# Side-chain swaps in a minibinder against a bacterial DUF4286 domain-containing protein

Target sequence: MPTFKLVVLSNAVEGQDDVFNDWYDNTHLQDVLACPGFVSAQRFKLEEGATPGSHRYLAIYDVDAPDMESAMKTLAERAGTSSMGLSDTMAPDVMALGYRPTTPLVLPAAQS

Starting binder: MNQYTKLFLIGADVWLEKAEESGSPEFERRVRELFDEMEDYVDENGDLSQEVYAAFSRELNEIVWEELRRRRRARQ

This is the structural model for those sequences.
């Protein structure tokens, strides 16, 4: 089965970061992981000093699905339903892209 | 068709179908108008650039977020 990284960039509505992150961390990640093919998730925060207009938050999902289109279709179908409630604190500039691996996981040659 | 165009169309198509099922003509109209507007910004291959994709995705999300807030208020 093909595998992908789904890379999701997001911002909170101005001033709502704590509520946004609490919802994302404690509710949204698991709702996404309940979708078929979503294997794991990790969130990250942009380091300080970022250029204006940057997305402050990153989520990376490992996805094992036939293609990115079917994974994105499932997400869109569930979004806003009881299976995947959306927070008012998520800014509308959220953006998602799929990436395919071009190498295996590469470790330092001296490591075994 | 590049990934930007594919991802936008999947999201918009799903939300249009939901709008048709919801009985919200304004929501459906707004999603259809966004699809129509997108045609003015495709390149010669029918594809969206990253910048255009980001702009249209933001607009779709705004339409969707507003509709979800409307539904929450209507249930009160």

All structures and outcomes described here are predictions from a structural model, and none has been verified by measurement.

## Y4S, L7F, R58K and R69F

For the Y4S/L7F/R58K/R69F mutant, binding to the target probably improves. In binder helix 1, L7 lies against target M72 and L97. The larger F7 also reaches M68 and A96, plausibly filling this hydrophobic patch better, while S4 gives up the tyrosine's contact with L97.

In helix 3, F69 extends the old contact with target D88 to L86 and S87, and K58 keeps the arginine's partners, P92 and D93. Binder R72 trades its salt bridge with D88 for a hydrogen bond to the L86 backbone. No swap can be credited alone, and all four carry forward in the incumbent, our best design so far.

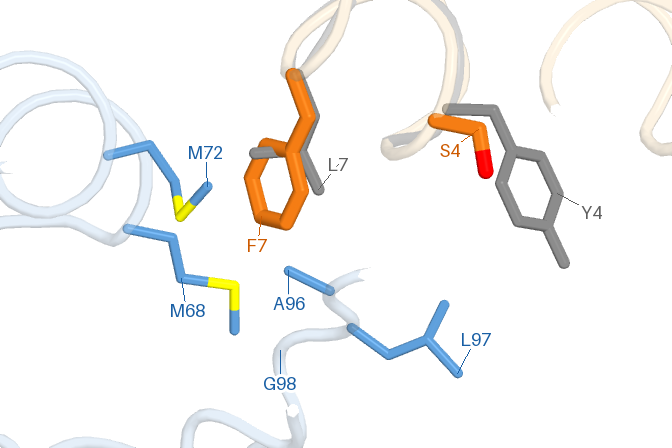
L7F and Y4S beside target M68, M72, A96, L97 and G98, with old side chains gray, new ones orange and target residues blue. The close-ups each come from a single predicted structure, whose polar contacts are dashed; some don't hold up in repeat predictions, and the text doesn't count them.

## K58S, E62Q, F69D and R72Y

Assuming the binder acquires K58S, E62Q, F69D and R72Y, the complex is expected to be less stable. D69 replaces a well-packed ring with a negative charge close to target D88, so repulsion is a likely contributor. Elsewhere in helix 3, Y72 loses the hydrogen bond to target L86, S58 no longer reaches D93, and Q62 only grazes P92. The incumbent stays.

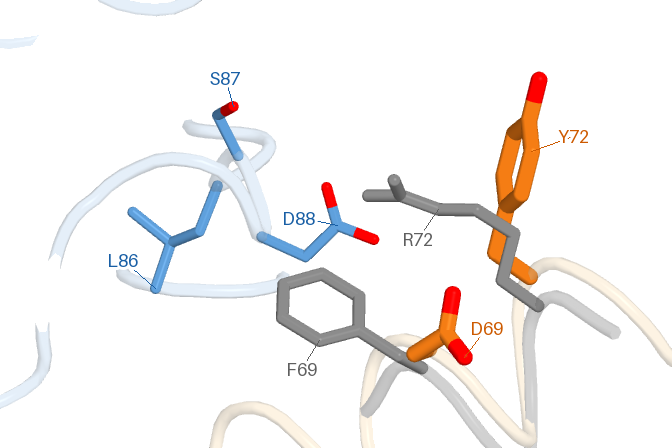
F69D and R72Y beside target L86, S87 and D88.

## K18F, K58Q and E62Q

Relative to the incumbent, K18F, K58Q and E62Q make a far poorer predicted binder. The model cannot place this mutant reliably, so we reason from the old contacts. Binder K18 hydrogen-bonds to the backbone of target A76, E77 and A79, at the end of a helix. An amine suits the carbonyls exposed at such a site, whereas phenylalanine cannot donate to them. The two glutamines also alter side chains that rest on target P92 and may share the blame.

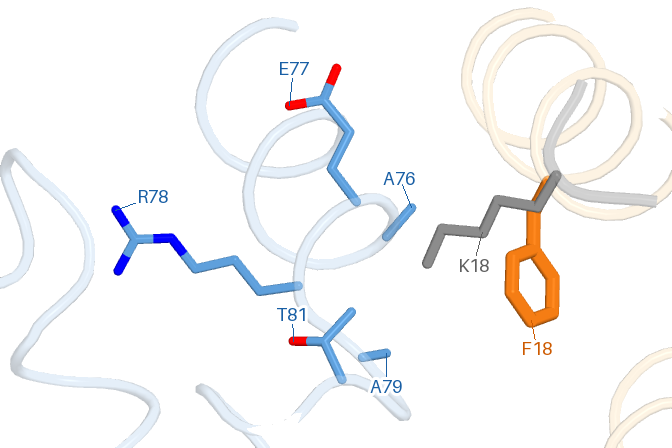
K18F laid onto the earlier design's pose, beside target A76, E77, R78, A79 and T81.

## Q3V, L68Q and R72N

Together, Q3V, L68Q and R72N are a large predicted loss for binding. Valine cannot repeat the hydrogen bond from binder Q3 to the target G98 backbone. At the other end of the interface, polar Q68 scarcely meets target G80, where leucine packed, and the short N72 loses the bond to L86. Binder W65 and F69 also slip off L86, suggesting that the end of helix 3 loosens as a whole.

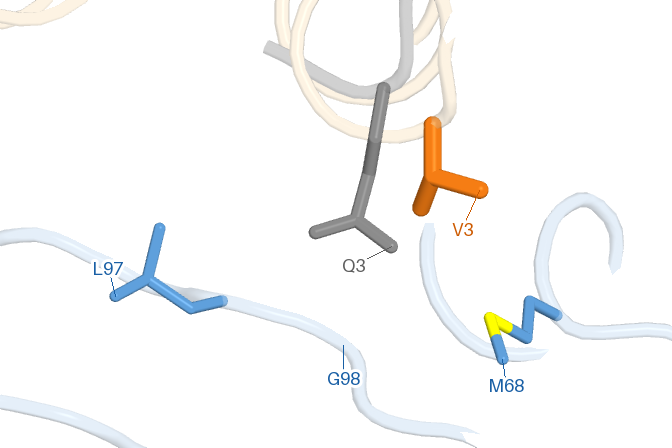
Q3V beside target M68, L97 and G98.

## W15F, F56N, W65L and F69R

With W15F, F56N, W65L and F69R, predicted affinity is severely compromised. Binder L65 still touches target L86 and M90, but lacks the tryptophan's packing on P92 and its hydrogen bond to the M90 backbone. F15 contacts target A76 instead of A79. R69 forms a salt bridge with target D88 but gives up L86 and S87, so a new charge pair is no guarantee of progress. Position 56 has no lasting target contact either way, though a polar residue there might weaken the binder's own core.

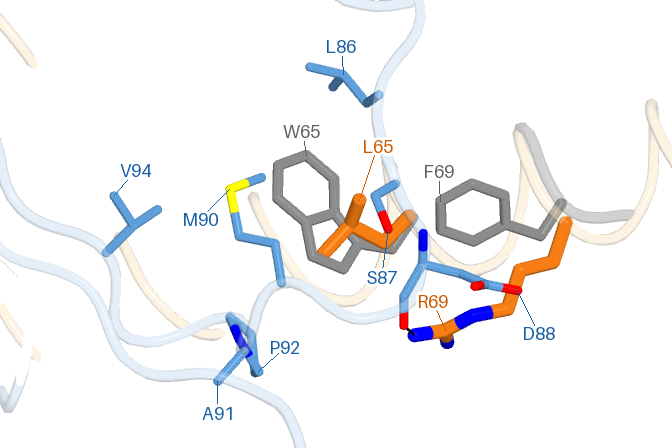
W65L and F69R beside the target loop that includes L86, D88, M90 and P92.

## V14A, S57A, E62L and F69L

The modeled complex suggests that V14A, S57A, E62L and F69L leave binding about unchanged. Binder A14 keeps target A76 but loses E77, and L69 keeps only D88. A57 drops the serine's faint contacts, and L62 just brushes target P92. New contacts may compensate: binder W15 reaches target L86, W65 reaches V13, and N61 bonds to the V94 backbone. With no clear gain, the incumbent stays.

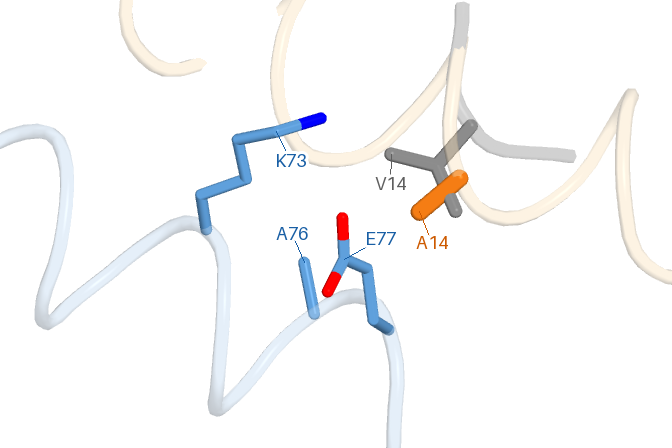
V14A beside target K73, A76 and E77.

## K6I, F7I, K18M and K58L

For the K6I/F7I/K18M/K58L mutant, binding probably deteriorates sharply, and no trustworthy pose emerges. I6 cannot form the salt bridge that binder K6 makes with target E69, and M18 cannot repeat the lysine's backbone hydrogen bonds. I7 offers less surface to the patch around target M72, and L58 removes a positive charge near D93. Greater hydrophobicity seems a poor substitute for specific polar partners.

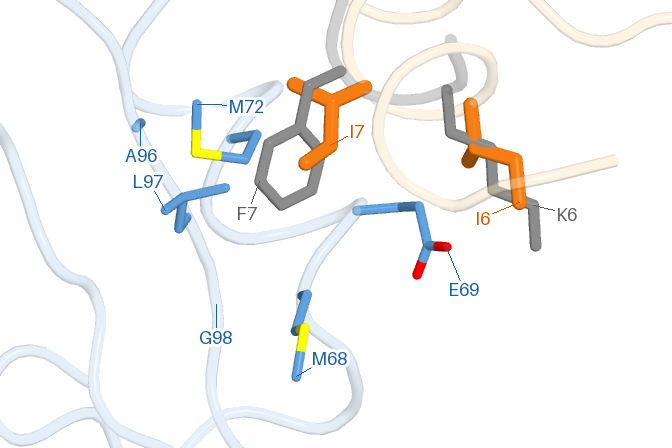
F7I and K6I laid onto the earlier design's pose, beside target M68, E69, M72 and L97.

## F7R, Q50R, Y53K and K58M

If the binder takes on F7R, Q50R, Y53K and K58M, the complex is expected to be much less stable. Its geometry is too uncertain to read. R7 would put a charge among target M68, M72, A96 and L97, while K53 and R50 would bring others near M95. Shedding water from charged groups against nonpolar surface is costly, which may explain the result. M58 also removes the charge beside target D93.

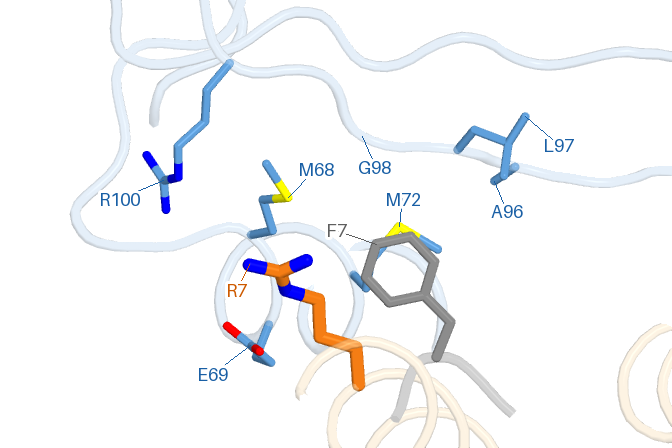
F7R laid onto the earlier design's pose, beside target M68, M72, L97 and R100.

## G11V, S57N and R72K

Compared with the incumbent, G11V, S57N and R72K give a better predicted binder. In helix 1, V11 packs against target A76, which glycine hardly reached. In helix 3, S57 only skims target P92 and V94, whereas the longer N57 hydrogen-bonds to the V94 backbone. These additions plausibly outweigh the bond to target L86 that K72 gives up. The mutant becomes the incumbent, with all three swaps.

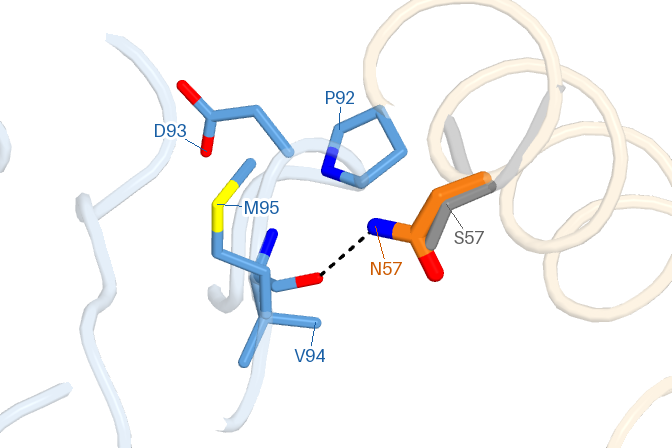
S57N beside target P92, D93, V94 and M95.

## F7Y, V14N, N61W and W65V

The combination of F7Y, V14N, N61W and W65V is a heavy predicted loss for binding, with no dependable placement on the target. Binder N61 hydrogen-bonds to the backbone of target P92 and V94, a job that bulky tryptophan is unlikely to take over. V65 would cover much less of L86, M90 and P92. In helix 1, Y7 and N14 add polar groups at packing positions. Any of these could contribute.

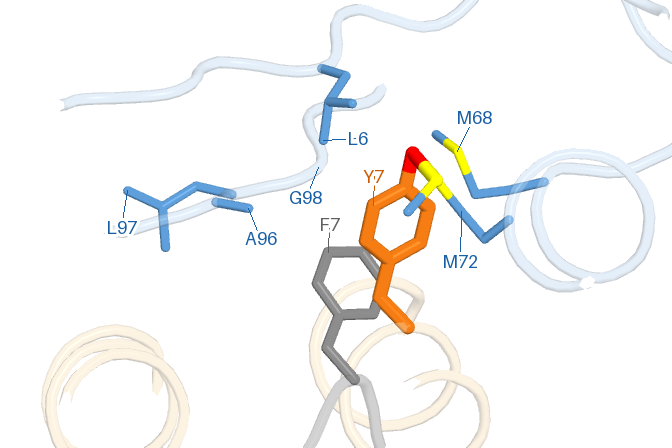
F7Y beside target L6, M68, M72, A96, L97 and G98.

## M1L, I10V and D43A

Predicted affinity with M1L, I10V and D43A is essentially unaltered. Binder V10 touches the same target residues as isoleucine, E69, M72 and K73, so the extra carbon appears dispensable. Positions 1 and 43 lie in binder loops and make no persistent target contact before or after. The swaps are not kept.

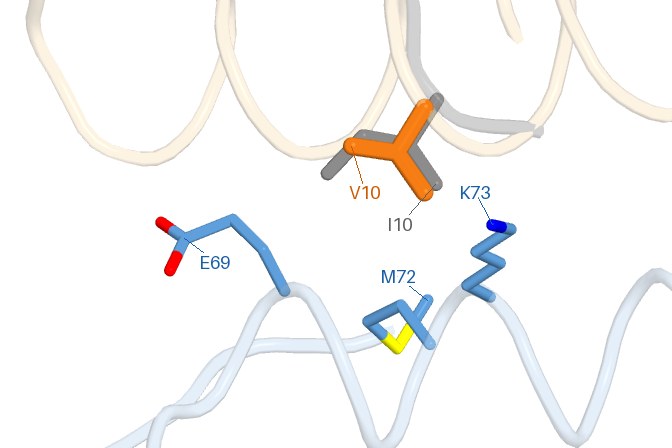
I10V beside target E69, M72 and K73.

## S4Y, F7Y and I10V

The model suggests that S4Y, F7Y and I10V loosen binding. Binder Y4 regains target L97, and Y7 gains a hydrogen bond to the G98 backbone but loses A96. V10 keeps its partners and was tolerated in the previous mutant, so suspicion falls on the tyrosines. The hydroxyl of Y7 may shift the ring from its best seat, although the contacts do not settle this.

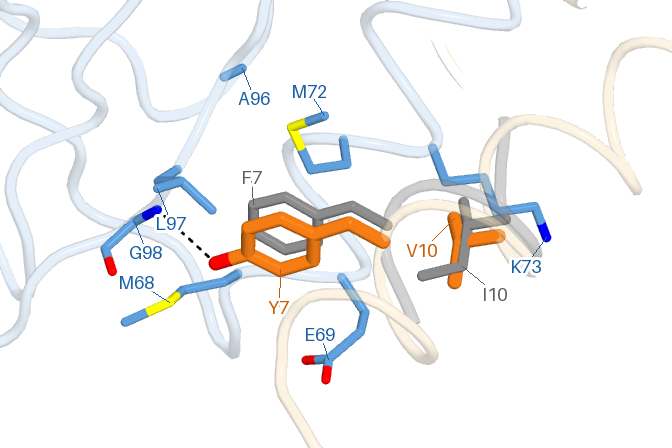
F7Y and I10V beside target M68, E69, M72, K73, A96, L97 and G98.

## K6N, A54M, K58F and W65R

For the K6N/A54M/K58F/W65R mutant, binding probably weakens. Neutral N6 loses the salt bridge with target E69. R65 bonds to the target D88 backbone but abandons the packing on L86, M90 and P92, and neighboring binder F69 loses L86 and S87. These losses look more important than M54, which remains marginal at target M95, or F58, which still meets P92 and D93.

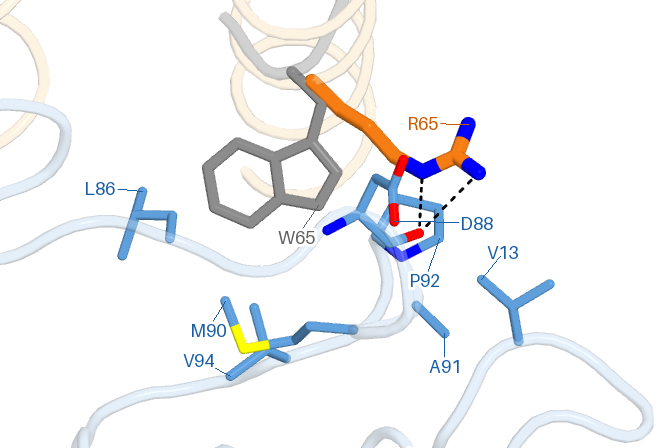
W65R beside target V13, L86, D88, M90 and P92.

## K6Y, F7M, V14N and W15F

Given K6Y, F7M, V14N and W15F, the complex is predicted to be far less stable. All four lie in binder helix 1. M7 retains only target M72 from the phenylalanine's patch, and F15 loses A79 without finding another partner. Y6 replaces the salt bridge to target E69 with a hydrogen bond, and N14 bonds to the A76 backbone as binder K18 lets go of it. The new hydrogen bonds apparently cannot repay the lost packing and charge pairing.

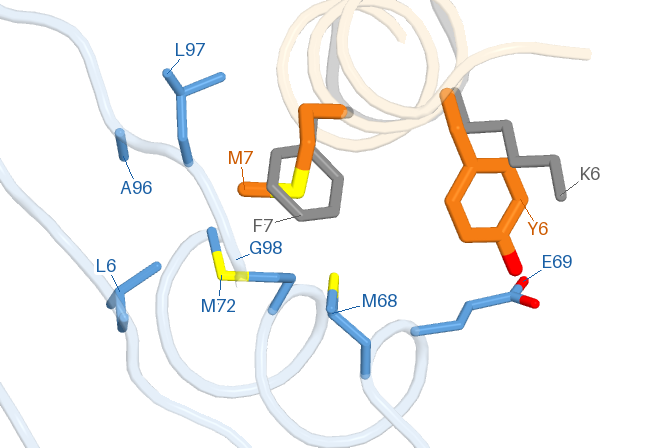
F7M and K6Y beside target M68, E69, M72, A96 and L97.

## E33D, L48M and W65L

Relative to the incumbent, E33D, L48M and W65L make a roughly equivalent predicted binder. Binder positions 33, in helix 2, and 48, in a loop, do not engage the target. L65 loses the hydrogen bond to target M90 but this time packs against L86, M90 and P92, as tryptophan does. Nonpolar coverage therefore seems to matter more than that bond, and W65L alone probably does not explain the earlier large loss in which it took part. The incumbent keeps W65.

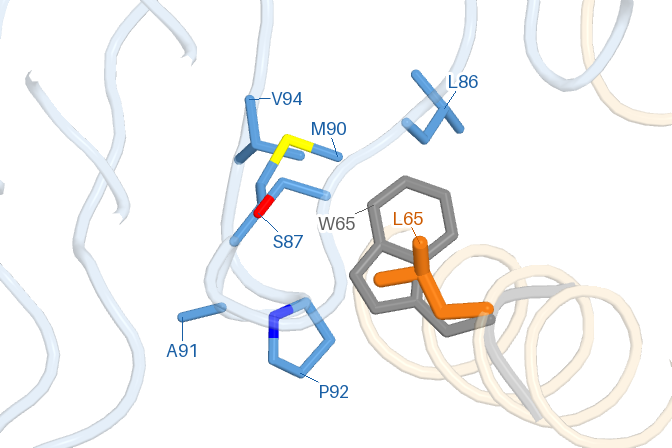
W65L beside target L86, M90, P92 and V94.

## Q3K, K6D, F7H and A54L

Taken together, Q3K, K6D, F7H and A54L are a major predicted loss for binding. Binder K3 loses target G98. D6 reverses the charge that paired with target E69 and makes no stable contact. The smaller, more polar H7 touches M68, M72 and G98 but leaves A96 and L97. L54 packs more fully on target M95 than alanine does, apparently too little to offset the changes in helix 1.

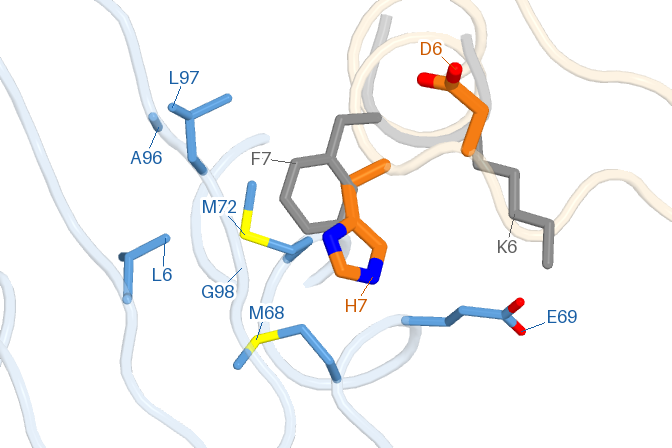
F7H and K6D beside target M68, E69, M72, A96, L97 and G98.

## I10N, E62M, L68A and F69L

With I10N, E62M, L68A and F69L, predicted affinity is greatly compromised, and the model settles on no convincing complex. N10 would put an amide against target M72 and the nonpolar stems of E69 and K73, where isoleucine and valine both fit. A68 is probably too short to reach target G80. F69L and a nonpolar residue at 62 were tolerated in an earlier mutant, which makes binder positions 10 and 68 the stronger suspects.

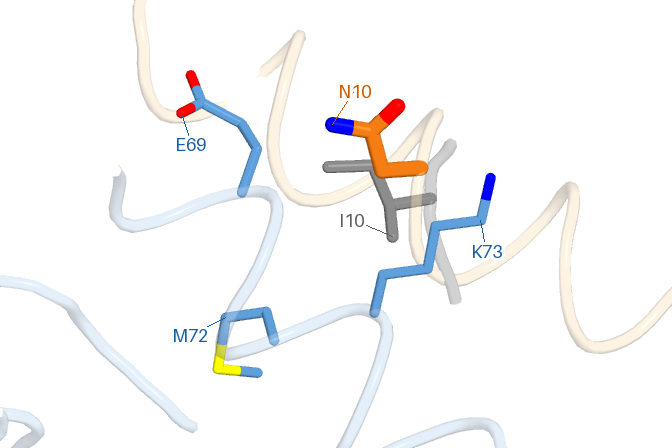
I10N beside target E69, M72 and K73.

## What this target wants from a binder

The best design carries Y4S, L7F, G11V, S57N, R58K, R69F and R72K. It is predicted to bind far better than the starting binder, with a confidently modeled interface.

Final binder: MNQSTKFFLIVADVWLEKAEESGSPEFERRVRELFDEMEDYVDENGDLSQEVYAAFNKELNEIVWEELFRRKRARQ

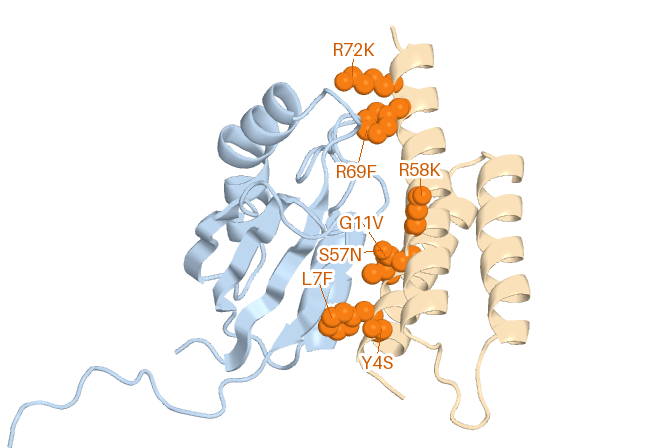
The final complex, with the target pale blue, the binder pale orange and the side chains that differ from the start as orange spheres.

Because the swaps came in groups, preferences at single positions are inferences. Along binder helix 1, the predictions favor phenylalanine at 7 for target M68, M72, A96 and L97. They also favor isoleucine or valine at 10, small nonpolar residues at 11 and 14 against target A76, and tryptophan at 15 against A79. Polar anchors flank this strip: binder K6 pairs with target E69, K18 bonds to the backbone of A76, E77 and A79, and Q3 bonds to G98, though Q3's bond is absent in one tolerated mutant.

Along helix 3, the predictions favor Y53 on target M95, and asparagines at 57 and 61 for the backbone of V94 and P92. Binder K58 rests on target P92 and D93. Tryptophan or leucine at 65 covers target L86, M90 and P92, leucine at 68 meets G80, and phenylalanine at 69 lies over L86 to D88, with leucine tolerated there.

The predictions disfavor polar or charged residues at binder positions 7, 10, 65 and 68, removal of the lysines at 6 and 18, and acids facing target E69 or D88. Above all, they argue against trading a well-packed nonpolar side chain for a new hydrogen bond or salt bridge.